# Designing a minibinder for RsfS

The target is the ribosomal silencing factor RsfS from Bacteroidota, a protein that keeps ribosomal subunits from joining. Its site spans strands, neighbouring loops and a helical stretch near the C-terminus, mixing aromatic, aliphatic and acidic side chains.

Target sequence: MTGNKSEVILTDKLVKAVIEGIQEKKGKNITILDLRCIENSIAEYFVICEGDSNIHVDAVAESVEEVVRKNAGEKPLHVEGRENAEWILLDYLDVVVHVFQSATRHYYNLEDLWADADRADIENLF

Starting binder, 91 residues: SALEELREAYRDAKRALEEAERRRTRATVTALQALVKRLIEAAEPLREDPSIAEKVALLKKARRSGRKEEAYRRFLELVREFIEEVEKRLR

Backbone model:
Amino acid sequence: MTGNKSEVILTDKLVKAVIEGIQEKKGKNITILDLRCIENSIAEYFVICEGDSNIHVDAVAESVEEVVRKNAGEKPLHVEGRENAEWILLDYLDVVVHVFQSATRHYYNLEDLWADADRADIENLF
Amino acid sequence: SALEELREAYRDAKRALEEAERRRTRATVTALQALVKRLIEAAEPLREDPSIAEKVALLKKARRSGRKEEAYRRFLELVREFIEEVEKRLR
């Protein structure tokens, strides 16, 4: 199953656009959790990344919104946390994007909460 | 220390519960789920307490309550009960 989860995740049009938006503004440590096999999951995918500061986190979230609008034709149903930008959540219903400051990401540790999800990590591209 | 970690996890989970009760959003529910998991982990030293063990077992089954209103309300009730049991051991 080693290559299967990365290939399936990367072919989803919305997930692909989210990753591109994160990378455009140098969002770091992108983790994708495939929740589709978890009974009673609240989404199909979580896309988790981090920025170095509240300004960086905000810029990454704005880039995701822009790229997803352009490349997938979607806008978020709901956006949370923009006021402080410690954790911005972009809700695209089936895909939930989490943009954290690094310390806040460690604190909530969603990867551990959903440790039984299929996981793909995307290497940082500078 | 283990006691300091438990007190911190208790306070964070209690605050997260209050927020989720006040406003149900993806963020408040996700934060609550994450912080309840942290409280369960921090409560590991209490594992031999039958009341704590019972609540942890119930919470592990209910921790990822889905879309259904009844399942969500049950999750919140279990979290409240667990927090109250932990509080008793912190006094």

Every structure and binding outcome here is computed, and none has been measured. Each round makes replacements in the current lead, the best design so far, and is compared with it.

## 1. D12A and A31V

What happens to predicted binding if we go with D12A and A31V?

Prediction: It gets much weaker. In the binder's first helix, D12 hydrogen-bonds to target Y107, which alanine's side chain cannot do. In the second helix, A31 rests against target W87 and Y108, whereas valine keeps only W87. The lost bond and the branched side chain could both contribute. The starting design remains the lead.

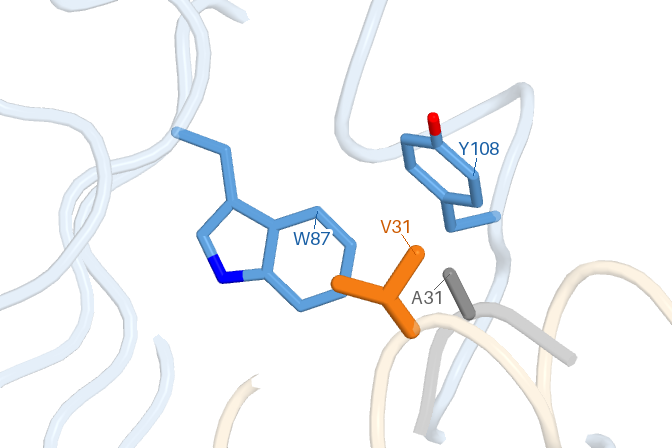
A31V beside target W87 and Y108, with the old side chain gray, the new one orange and target residues blue. Dashes in these pictures mark polar contacts in a single prediction; a bond that most other predictions lack is treated as absent in the text.

## 2. D12T

How does the model respond when the binder carries D12T?

Prediction: Binding probably deteriorates. Threonine only grazes target Y107, and the hydrogen bond disappears. Binder R63 also loses its packing against target L113. Threonine is polar, but its hydroxyl seems a poor substitute for aspartate's longer-reaching carboxylate. D12 stays.

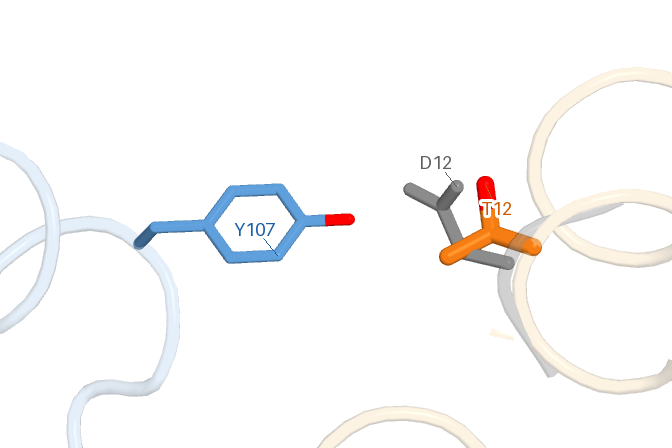
D12T beside target Y107.

## 3. R26Y and K37F

Do R26Y and K37F together raise predicted affinity?

Prediction: No, they reduce it. Both sit in the binder's second helix. R26 forms a salt bridge with target D91, hydrogen-bonds to the backbone of I42 and L93, and packs against L89 and V96. Tyrosine offers only a backbone hydrogen bond to target E80. At binder position 37, phenylalanine still touches target L113 but gives up lysine's salt bridge to D112.

Binder R67 picks up target D91 and L93, apparently without making up the difference. Removing positive charges from an acidic surface is a plausible cause, and the pair is dropped.

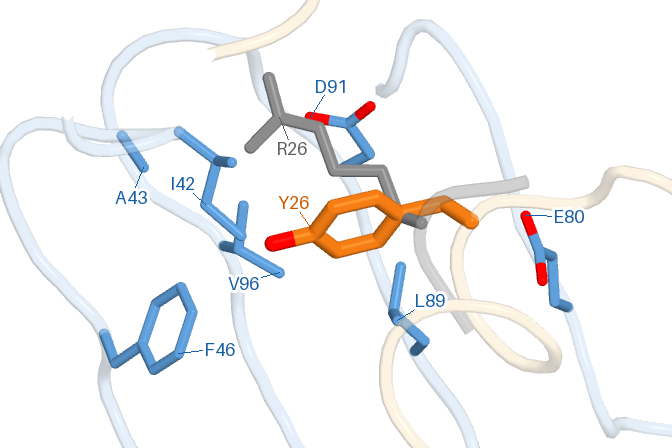
R26Y among target I42, E80, L89, D91 and V96.

## 4. D12Y, A31Y and R64P

Where does predicted binding go with D12Y, A31Y and R64P?

Prediction: It falls sharply. The variant has no reliably modelled placement, so only the old contacts can guide us. Binder loop residue R64 lies against target W114, pairs with D116 and hydrogen-bonds to the backbone of L113. Proline lacks that reach and charge. The tyrosines, meanwhile, remove the carboxylate facing target Y107 and add bulk against W87 and Y108. Any of these could be responsible, and none is kept.

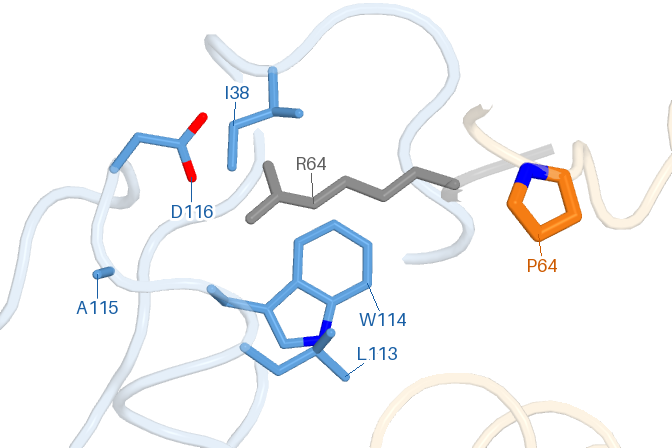
R64P near target L113, W114 and D116, with the variant laid onto the earlier design's pose.

## 5. A27Q

What should we expect when the binder carries A27Q?

Prediction: Binding probably improves. Near the start of the binder's second helix, A27 touches target E80 and hydrogen-bonds to it through its own backbone. Glutamine preserves this and extends to target W87, packing against it and hydrogen-bonding to its backbone. A long side chain with an amide tip appears well suited to this strand surface. The variant becomes the current lead.

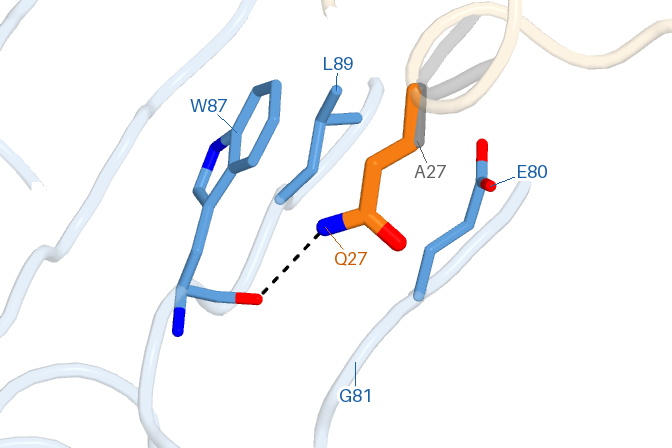
A27Q with target E80, G81, W87 and L89.

## 6. S65G

Is S65G predicted to be a gain-of-affinity replacement?

Prediction: No, affinity is essentially unchanged. Binder loop residue S65 only brushes target N40, and glycine does the same. The serine side chain seems to contribute little, and the lead stays as it is.

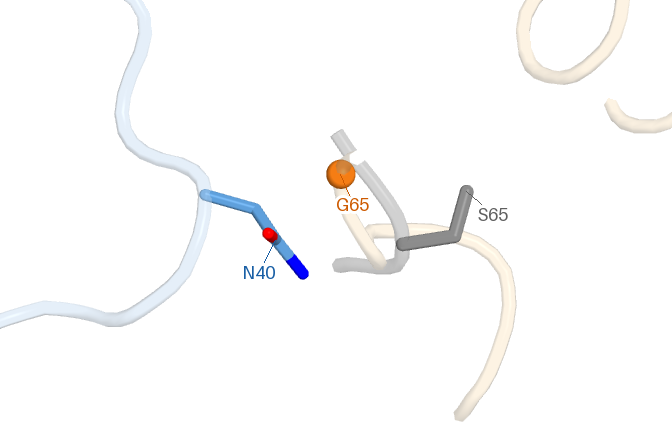
S65G near target N40, with the old binder laid onto the new pose.

## 7. L35Y

What happens to modelled binding if we choose L35Y?

Prediction: It gets much weaker. L35, in the binder's second helix, packs against target Y107 and Y108. Tyrosine touches both too, but binder D12 loses its hydrogen bond to target Y107. A new salt bridge from binder R63 to target D116 does not rescue the design. The larger, stiffer ring may disturb the fit around the target's tyrosines, so leucine is retained.

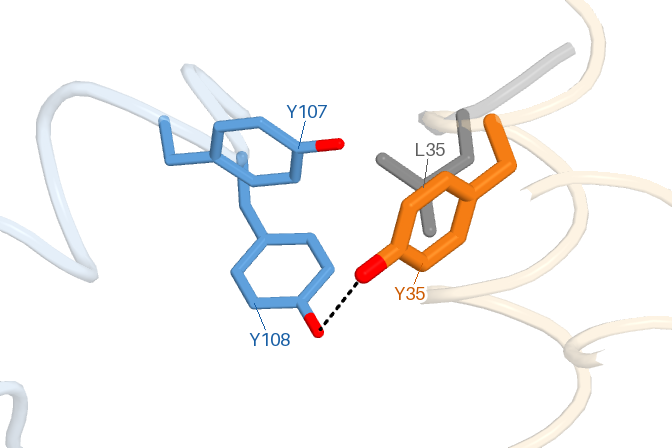
L35Y against target Y107 and Y108.

## 8. A31L

How is binding expected to change when the binder carries A31L?

Prediction: It probably deteriorates. Leucine contacts target W87 and Y108 just as alanine does, and binder Q27 even gains packing against target L89. These contacts do not explain the decline. One possibility is that the helix lies so close to the aromatic rings that extra bulk strains the fit. A31 stays.

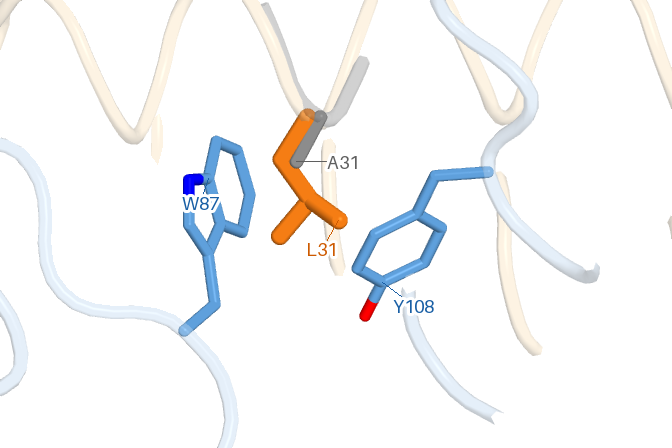
A31L against target W87 and Y108.

## 9. S65Q

Does S65Q increase computed affinity?

Prediction: No, it stays about level. Despite its length, glutamine makes only the same glancing contact with target N40. Binder R26 loses its packing against target L89 with little apparent cost. As in round 6, this loop position looks tolerant, and the lead is unchanged.

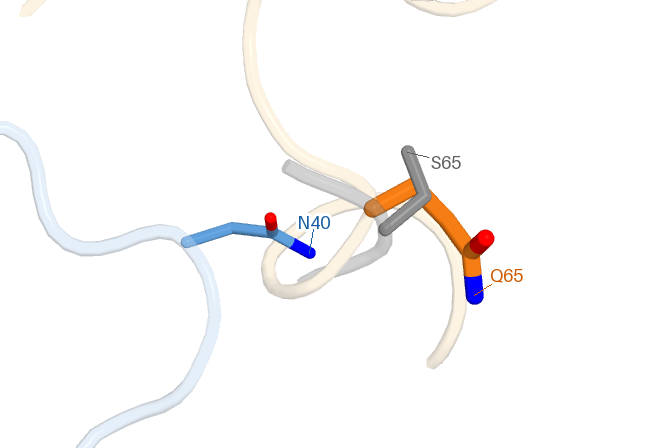
S65Q near target N40.

## 10. L35F and R38Y

What becomes of predicted binding with L35F and R38Y?

Prediction: It weakens greatly. Phenylalanine keeps leucine's contacts with target Y107 and Y108. One turn along the binder's helix, R38 packs against target Y107, while the tyrosine replacing it merely skims Y107, Y108 and N109. The effects cannot be separated, but the result agrees with round 7 in suggesting that a ring fits poorly at binder position 35. Both are discarded.

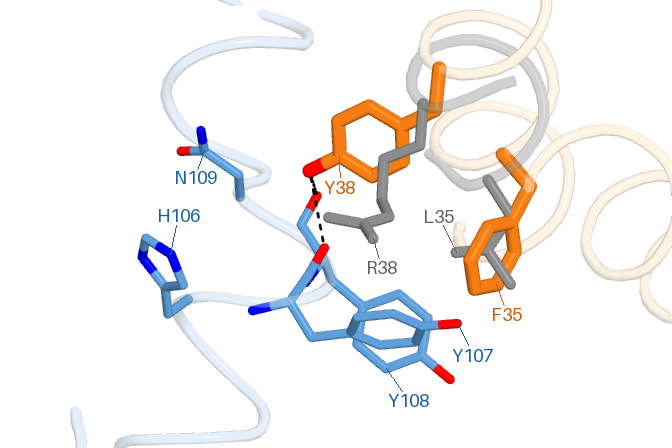
L35F and R38Y beside target H106, Y107, Y108 and N109.

## 11. T30I and R63I

What does the model expect of a binder carrying T30I and R63I?

Prediction: Binding probably improves. T30, in the binder's second helix, contacts target W87 and L110. Isoleucine keeps these and adds target I42, trading a hydroxyl for hydrocarbon in a largely nonpolar pocket. In the binder's loop, R63 hardly reaches target L113 in the current lead, whereas I63 packs against it.

Binder R64 also gains packing and a hydrogen bond at target L113, while binder Q33 loses touch with it. Better hydrophobic contact is a reasonable explanation, though neither replacement can claim it alone. Both join the lead.

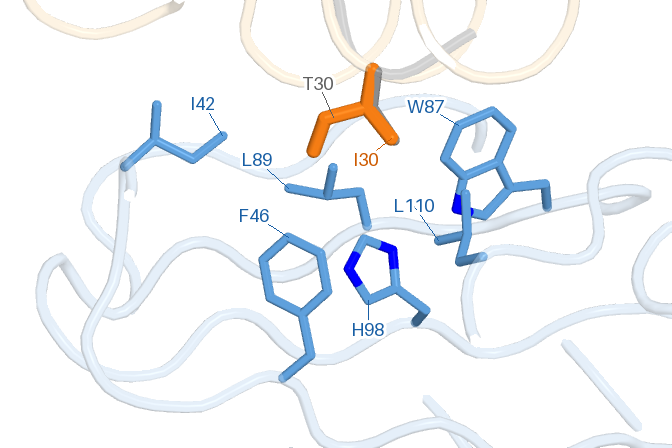
T30I among target I42, F46, W87, L89, H98 and L110.

## 12. K37H, R38K and A62V

Is the combination of K37H, R38K and A62V a predicted gain in affinity?

Prediction: Yes, affinity improves. Binder H37 exchanges lysine's salt bridge to target D112 for a hydrogen bond and still packs against D112 and L113. Binder K38 keeps arginine's hydrogen bond to the backbone of target Y107 but loses the packing. Position 62, in the binder's third helix, has no lasting target contact as either alanine or valine.

Elsewhere, binder I30 reaches target H98, binder G66 forms a backbone hydrogen bond with target N40, and binder R67 settles against target S41. The gain may come from this subtle reseating, but it cannot be assigned to one replacement. All three are carried forward.

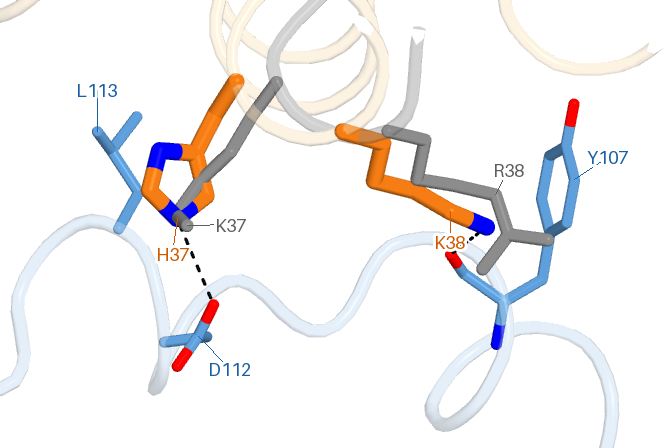
K37H and R38K with target Y107, D112 and L113.

## 13. I30S, A31E and R64N

What happens to computed binding if we go with I30S, A31E and R64N?

Prediction: It gets far weaker. The model cannot place this variant with confidence. In the lead, binder I30 fills the pocket lined by target I42, F46, W87, H98 and L110, which small, polar serine would probably leave partly empty. Glutamate brings bulk and charge toward target W87 and Y108, and asparagine cannot reproduce binder R64's salt bridge to target D116. Each is a plausible liability, and the lead stands.

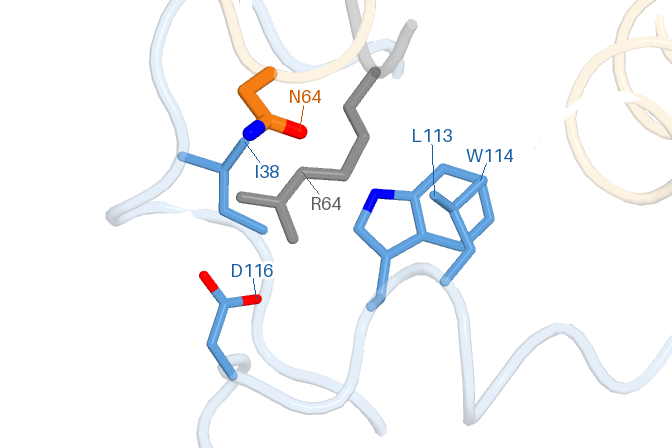
R64N near target I38, L113, W114 and D116, with the variant laid onto the earlier design's pose.

## 14. I30W and A34F

How does modelled binding fare when the binder carries I30W and A34F?

Prediction: It probably deteriorates severely. Tryptophan reaches target L89 and V96 but abandons W87 and L110. One helical turn later, phenylalanine adds target L110 and L113 to alanine's contact with Y108. However, binder A31 loses target W87, and binder R26 loses its hydrogen bond to target I42. The rings may wedge the helix out of position despite their new contacts. Neither is adopted.

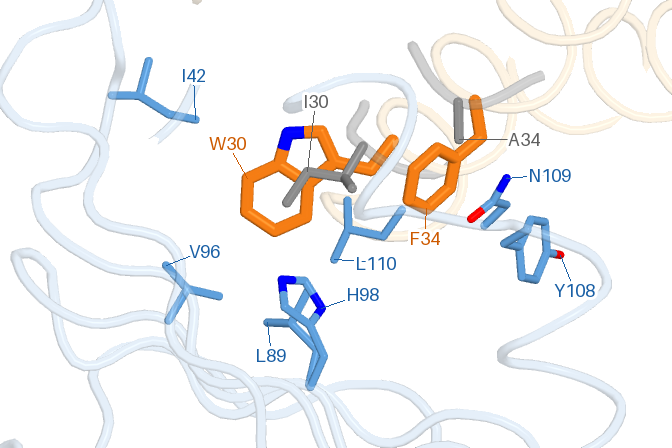
I30W and A34F among target I42, L89, V96, H98, Y108 and L110.

## 15. Q27L and A31N

Do Q27L and A31N bring a predicted affinity gain?

Prediction: No, they reduce affinity. Leucine keeps glutamine's packing against target E80, W87 and L89, but cannot make its hydrogen bond to the W87 backbone. Asparagine retains alanine's contacts and adds a hydrogen bond to target Y108. That addition seems insufficient to offset the lost glutamine bond, crowding at binder position 31, or both. Q27 and A31 remain.

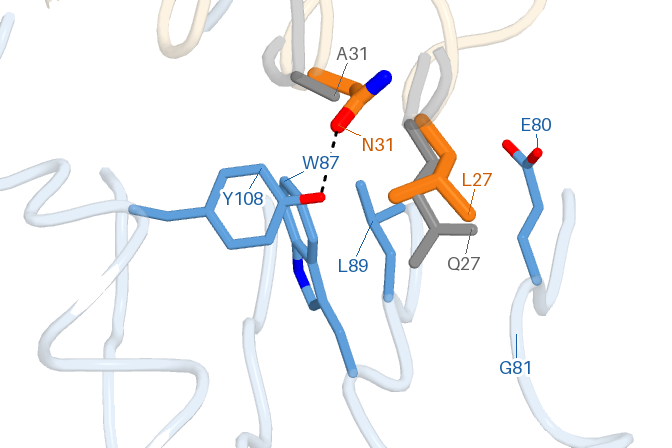
Q27L and A31N with target E80, W87, L89 and Y108.

## 16. A31G

What does A31G do to predicted binding?

Prediction: Nothing really; it is roughly unchanged. Without alanine's methyl group, binder position 31 only lightly touches target W87 and Y108. Every variant with a larger residue here has fared worse, although only leucine was tried alone. Smallness therefore seems to matter more than the packing alanine supplies. The lead keeps alanine.

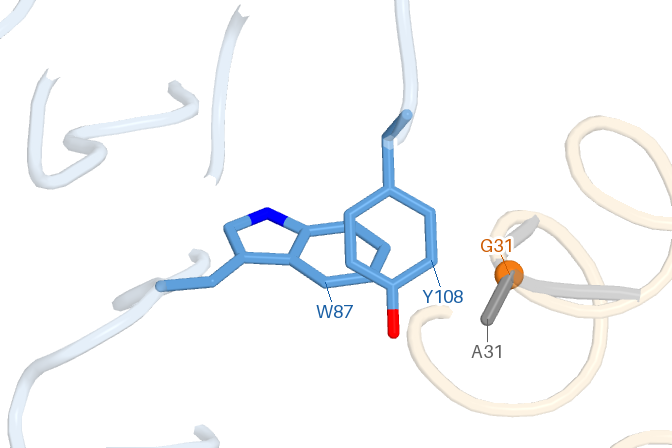
A31G beside target W87 and Y108.

## 17. H37Y, R64K and S65G

What is expected when the binder carries H37Y, R64K and S65G?

Prediction: Binding probably stays level. Tyrosine keeps histidine's packing against target D112 and L113 without the hydrogen bond. Lysine preserves arginine's salt bridge to target D116 and packing against L113 and W114, but loses I38 and the bond to the L113 backbone. Glycine remains marginal near target N40. The surviving charge and packing may be enough, perhaps helped by a new contact between binder I30 and target W114. The lead is unchanged.

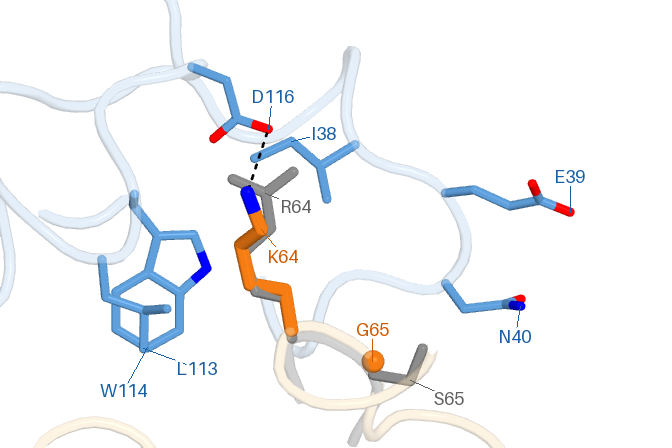
R64K and S65G near target I38, N40, L113, W114 and D116.

## What the predictions favor for RsfS

The best design comes from round 12 and carries A27Q, T30I, K37H, R38K, A62V and R63I. It is predicted to bind far better than the starting design, with a confidently modelled interface.

Final binder sequence: SALEELREAYRDAKRALEEAERRRTRQTVIALQALVHKLIEAAEPLREDPSIAEKVALLKKVIRSGRKEEAYRRFLELVREFIEEVEKRLR

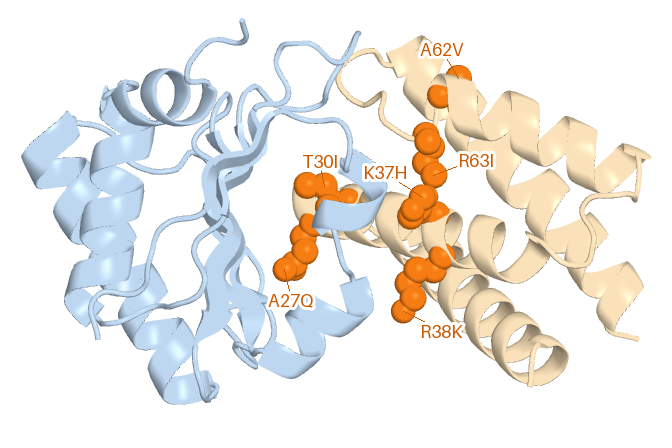
The final complex, with the target pale blue, the binder pale orange and side chains that differ from the start shown as orange spheres.

The binder's second helix carries the centre of the interface. The predictions favor glutamine at 27 to bond with the backbone of target W87, and a medium-sized hydrophobic residue such as isoleucine at 30 for the adjoining pocket. Binder position 31 should stay alanine or glycine, and leucine at 35 suits target Y107 and Y108. Alanine at 34 is the cautious choice.

Around this centre, the favored designs keep binder D12 bonded to target Y107, R26 paired with target D91, and a long positive side chain at 64 for target D116. Binder I63 and H37 cover target L113, and K38 bonds to the Y107 backbone, although their individual contributions are unresolved. Binder position 65 tolerates variety.

The predictions argue against adding bulk at binder position 31, placing aromatic rings at 35 or at 30 and 34 together, and stripping away the polar anchors. On this target, a close-seated helix appears to count for more than additional contacts from large side chains.